This site asks a binder to handle charge and grease together. The target, a phosphopantetheine-binding protein from Actinomycetes, presents a helix crowded with carboxylates beside hydrophobic side chains and exposed loop backbone. Covering that surface means compensating for the water its polar groups lose.

Target sequence: MDDAVLEKVIRRHLKNLPEDQELAPEASLKELGLDSMKAVELLFDLEDELGIALPDNAMTRETFATPASLKQVLLDAAAVS

Starting antibody Fv: VH: EVQLQQSGPVLVKPGASVKISCKASGYTFTSYDMHWVRQSNGKSLEWIGRIRPRYGRASYKHNFKDKASLTVDKSSSTAYMELHSLTSEDSAVYYCARFQGGYWGQGTTLTVSS VL: QAVVTQESALTTSPGETVTLTCRSSTGAVTTSNNANWVQEKPDHLFTGLIAGTSNRLPGVPARFSGSLIGDKAALTITGAQTEDEAIYFCALLSNKLWVFGGGTKLTVL

H: and L: mark the binder's heavy and light chains, each numbered sequentially, and target residues have no prefix. All structures and outcomes are computed, not measured, with each effect judged by comparing predicted interfaces.

## Design 1: L:T30H

L:T30H scores level with the starting design. This CDR-L1 threonine only grazes target D2, and histidine finds no lasting contact. The neighboring L:T31 loses its hydrogen bond to the D2 backbone at no apparent cost. The starting sequence remains the working design.

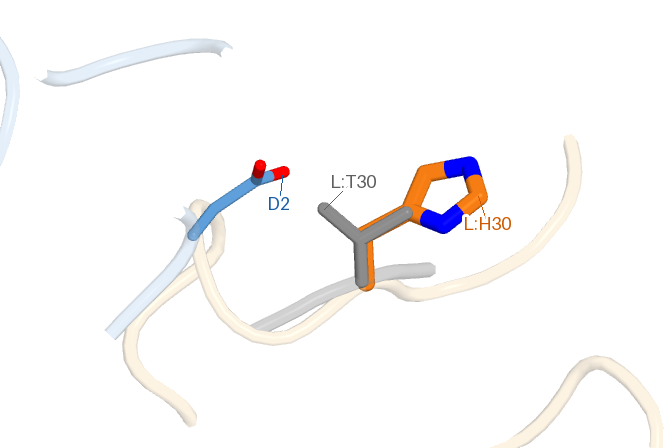
L:T30H near target D2, with the old side chain gray, the new one orange and target residues blue. These views use one predicted model apiece and draw its polar contacts as dashes; a bond that most other predictions lack is treated as absent in the text.

## Design 2: H:R54M

H:R54M is computed to be strongly unfavorable and is dropped. The CDR-H2 arginine lies against target D56 and forms a salt bridge with it. Methionine offers length without charge, so losing that pairing is a plausible cause, although the mutant cannot be placed reliably on the target.

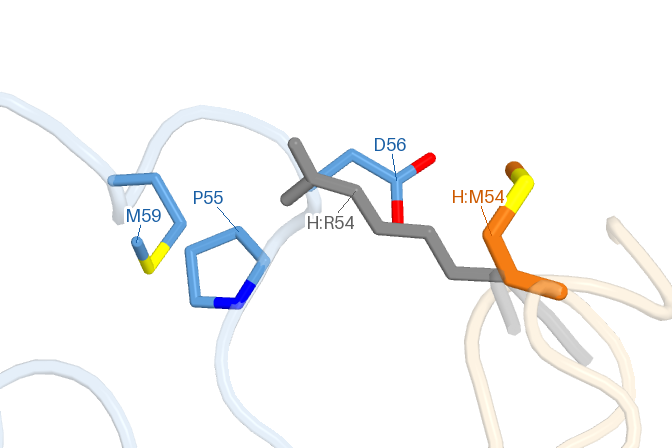
H:R54M with target P55, D56 and M59.

## Design 3: H:T30H

H:T30H underperforms the working design in silico and is set aside. This CDR-H1 threonine hydrogen-bonds to the same D56. A bulkier imidazole may not reproduce the hydroxyl's geometry, but the mutant complex is too uncertain to show what it does instead.

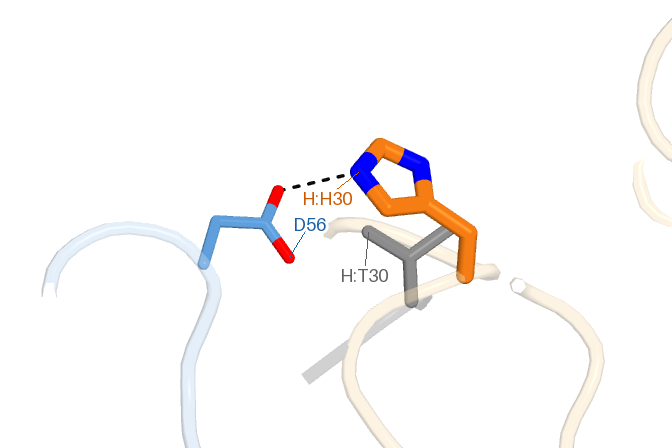
H:T30H beside target D56.

## Design 4: H:R52K+H:R54E

H:R52K+H:R54E is predicted to be harmful, and neither mutation is kept. H:R52 pairs with target E47 and rests on A53. Lysine retains its charge but lacks the guanidinium, while glutamate at H:54 would face another acid, D56. With no dependable pose, the effects cannot be separated. The penalty is smaller than for H:R54M alone, which simple charge arguments do not explain.

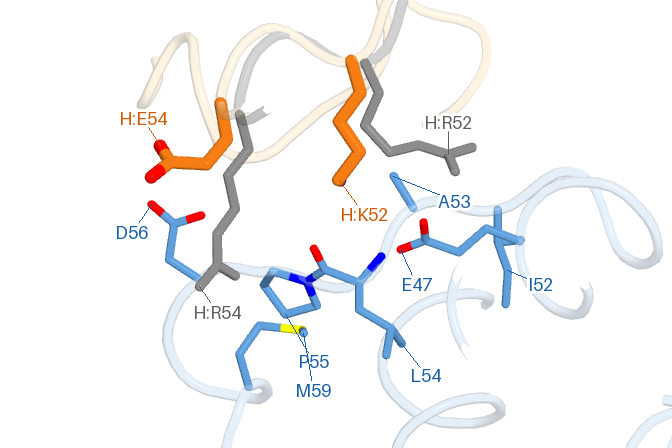
H:R52K+H:R54E overlaid on the earlier pose, with target E47, A53, D56 and their neighbors.

## Design 5: H:S31D

H:S31D scores above the working design and replaces it. Like serine, the CDR-H1 aspartate sits against target P55, and it adds a hydrogen bond to the D56 backbone. H:R54 also gains one to the backbone of target L54. A carboxylate is a good acceptor for a backbone amide, which may let it fit even on an acidic surface.

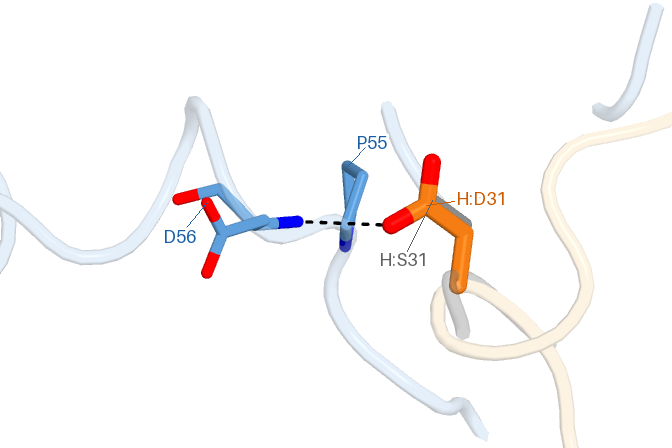
H:S31D with target P55 and D56.

## Design 6: L:W98L

With L:W98L, predicted affinity is much lower, so tryptophan stays. This CDR-L3 residue only brushes target G51, too little to explain the loss, and the mutant has no well-defined binding mode. The indole may support the surrounding loops or the pairing of the chains in a way that leucine cannot.

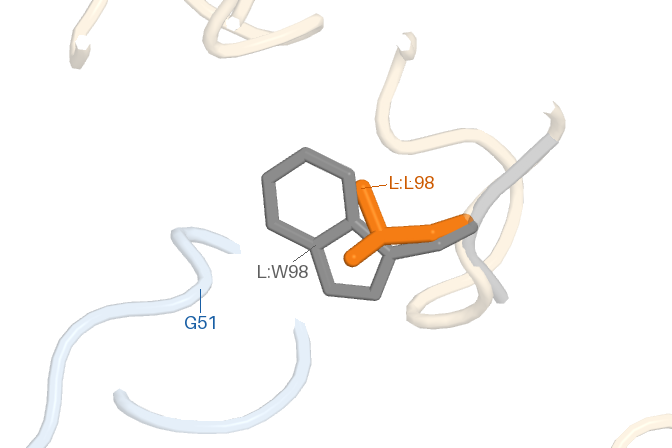
L:W98L overlaid on the earlier pose, with target G51.

## Design 7: L:S54N

L:S54N is predicted to be harmless but brings no gain, and it is not carried forward. Neither side chain holds a target contact from this CDR-L2 position. L:T31 lets go of target M1 and D2, again suggesting that its hold on the N-terminus matters little.

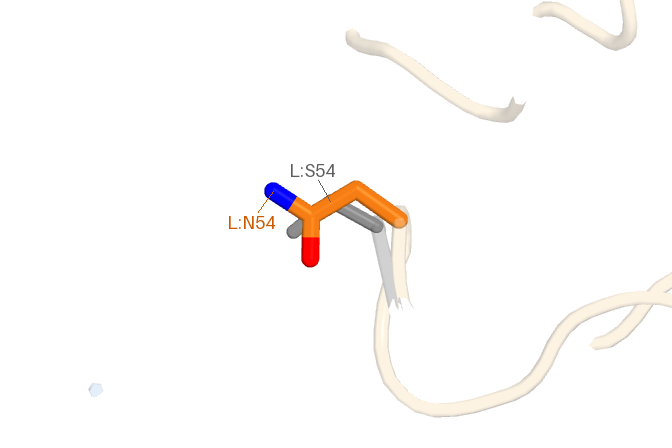
L:S54N, with no target residue near enough to draw.

## Design 8: H:Y32L

H:Y32L scores below the working design and is discarded. The CDR-H1 tyrosine skims target A53 and V80, whereas leucine settles against V80. Elsewhere, H:R52 trades its E47 packing and D48 salt bridge for contacts with A53 and the L54 backbone, and H:R98 reaches the S81 backbone. These mixed changes offer no clear explanation; perhaps an aromatic ring helps shape the loop.

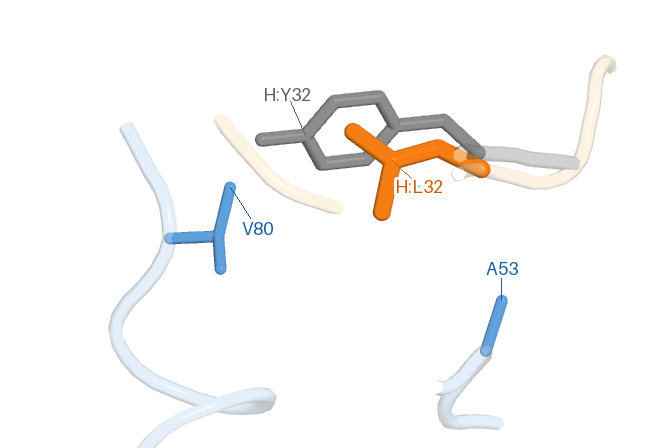
H:Y32L with target A53 and V80.

## Design 9: H:D33F

H:D33F is computed to be strongly favorable and joins the working design. The CDR-H1 aspartate hardly reaches target A53, while phenylalanine lies across E47, G51, I52 and A53, where the acidic helix runs into a loop. The likely benefit is twofold: a ring covers that surface, and a negative charge leaves the vicinity of E47.

Around it, H:Y55 gains packing with target L43. H:R52 gives up its D48 salt bridge, contacts A53 and takes over from H:R54 in bonding to the L54 backbone.

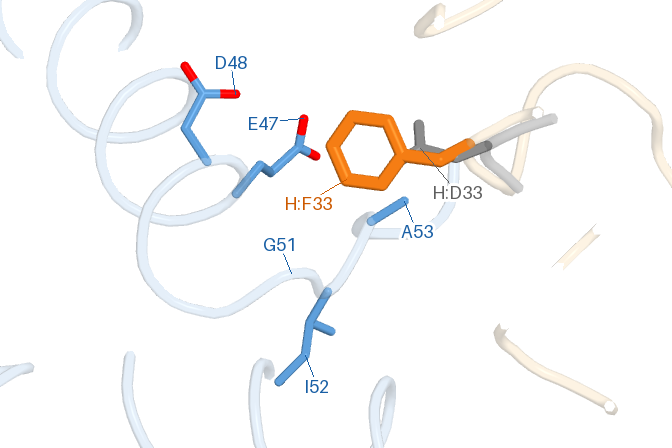
H:D33F with target E47, D48, G51, I52 and A53.

## Design 10: L:L57W

L:L57W leaves predicted affinity about the same, and the working design is unchanged. The CDR-L2 leucine has no persistent contact, whereas tryptophan reaches the target's last residue, S81. H:Y32 now meets V80, H:R98 bonds to the S81 backbone, and H:Q100 shifts a backbone hydrogen bond from A53 to V80. Chain ends are often mobile, which may be why these additions earn so little.

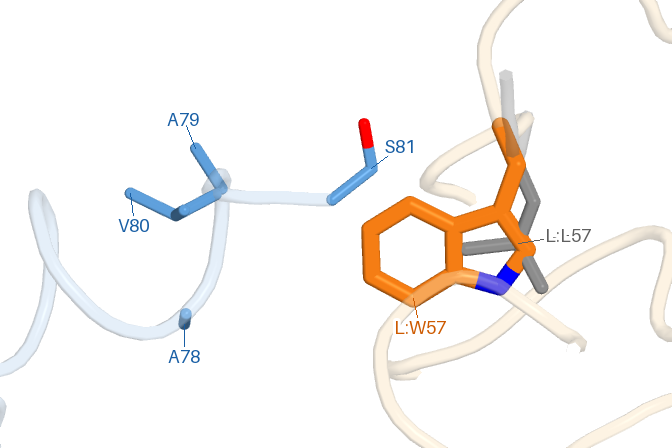
L:L57W with target A78, A79, V80 and S81.

## Design 11: H:Y32F+H:Y55F+H:A58T

H:Y32F+H:Y55F+H:A58T outperforms the working design in silico, and all three mutations are kept. H:F32 leans on target V80, where tyrosine only grazed A53. In CDR-H2, H:F55 retains the tyrosine's contacts with L43 and F44 and adds M59, a hydrophobic patch suited to a plain ring. H:R98 gains a hydrogen bond to the S81 backbone. Neither alanine nor threonine at H:58 steadily touches the target, and this design alone cannot apportion the credit.

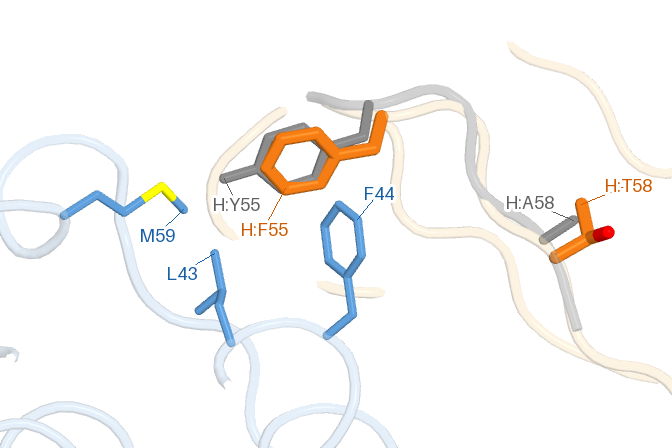
H:Y55F and H:A58T with target L43, F44 and M59.

## Design 12: H:D31S+H:F55Y

The double reversion H:D31S+H:F55Y is computed to be unfavorable and is not adopted. Tyrosine loses the contact with target M59. Serine keeps both the P55 packing and the D56 backbone hydrogen bond while removing a close approach of like charges, and H:R52 gains a salt bridge to D56. The outcome agrees with the preference for aspartate in design 5, but that hydrogen bond cannot be the whole reason.

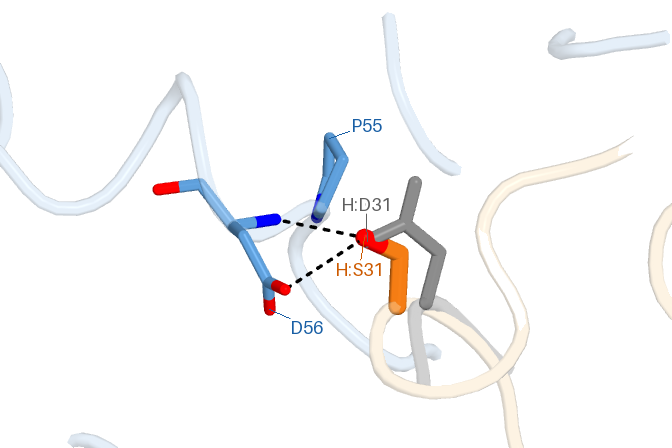
H:D31S with target P55 and D56.

## Design 13: H:F32Y+H:F55Y

H:F32Y+H:F55Y scores about even with the working design, which keeps its phenylalanines. The tyrosines loosen the contact with target V80 and lose M59, and H:T30 loses its hydrogen bond to D56. Either ring therefore seems acceptable, pointing to H:D31S as the likelier cost in design 12. H:A58T, still present here, may have contributed in design 11, although no direct contact explains how.

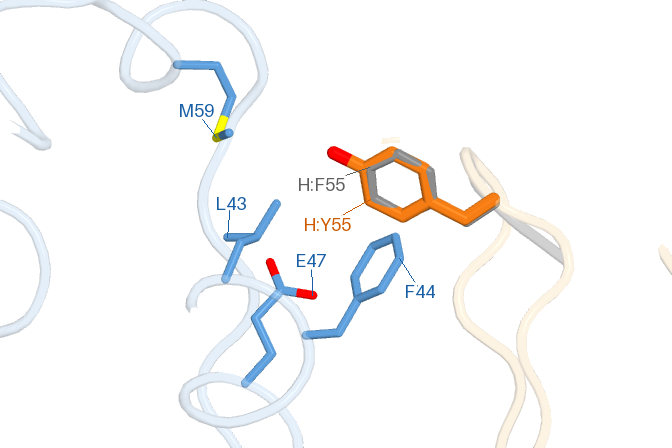
H:F55Y with target L43, F44, E47 and M59.

## Design 14: L:L57W+L:K96R

L:L57W+L:K96R is predicted to be helpful, and both mutations enter the working design. The CDR-L3 lysine pairs with target D45 and lies along D48 and E49. Arginine keeps those contacts and extends the salt bridges to D48 and E49, though it too sits near the positive R12. Tryptophan again meets S81, while H:Q100 leaves A53 for A78 and V80.

Since L:L57W alone is neutral in design 10, the broad guanidinium is the likelier source of the gain, but the backgrounds differ and a joint effect remains possible.

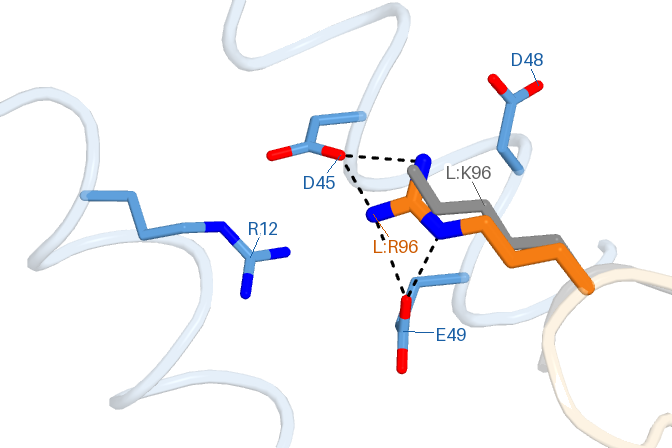
L:K96R with target R12, D45, D48 and E49.

## Design 15: H:Q100V

H:Q100V scores far below the working design, so glutamine is retained. From CDR-H3, it rests on target A78 and hydrogen-bonds to the backbone of A77, A78 and V80, at the end of a helix. Valine is shorter, has no polar group and only brushes V80. Losing an amide that can satisfy the exposed backbone probably explains the drop.

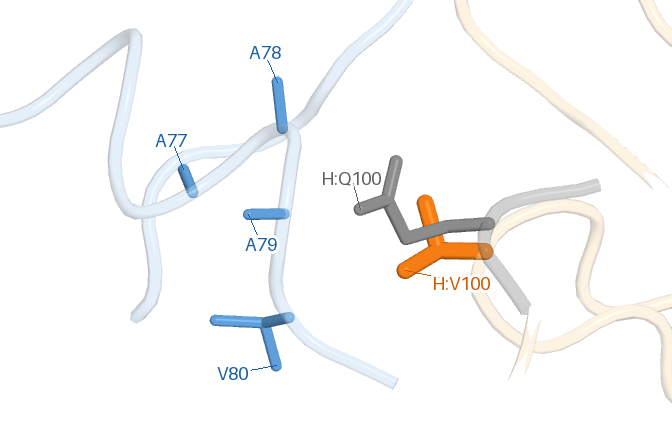
H:Q100V with target A77, A78, A79 and V80.

## What this target wants

The best overall is design 14, which scores far above the start and has a confidently predicted interface. It carries H:S31D+H:Y32F+H:D33F+H:Y55F+H:A58T+L:L57W+L:K96R.

Final sequence: VH: EVQLQQSGPVLVKPGASVKISCKASGYTFTDFFMHWVRQSNGKSLEWIGRIRPRFGRTSYKHNFKDKASLTVDKSSSTAYMELHSLTSEDSAVYYCARFQGGYWGQGTTLTVSS VL: QAVVTQESALTTSPGETVTLTCRSSTGAVTTSNNANWVQEKPDHLFTGLIAGTSNRWPGVPARFSGSLIGDKAALTITGAQTEDEAIYFCALLSNRLWVFGGGTKLTVL

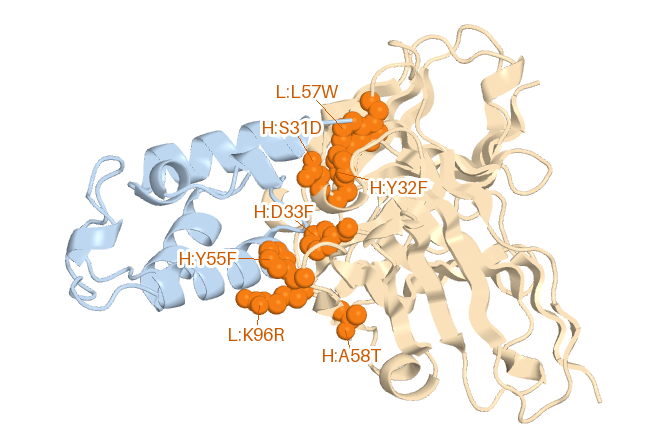
The final complex, with the target pale blue, the binder pale orange and side chains that differ from the start as orange spheres.

The predictions favor arginines facing the target's acids: H:R54 at D56, H:R52 at E47 and, probably, L:R96 across D45, D48 and E49. H:R50 and H:R57 also pair with D48, though neither is tested. Alongside these charges, they favor phenylalanine at H:33 over the helix-loop junction, and accept phenylalanine or tyrosine at H:32 and H:55. The preferred polar residues are glutamine at H:100 for the exposed helix end, and threonine at H:30 and aspartate at H:31 beside D56.

They argue against removing the positive charge at H:54, leaving an acid at H:33, or placing histidine at H:30, leucine at H:32 or valine at H:100. L:W98 is best preserved despite its slight contact, while extra contacts with the target's terminal residues appear to offer little on their own.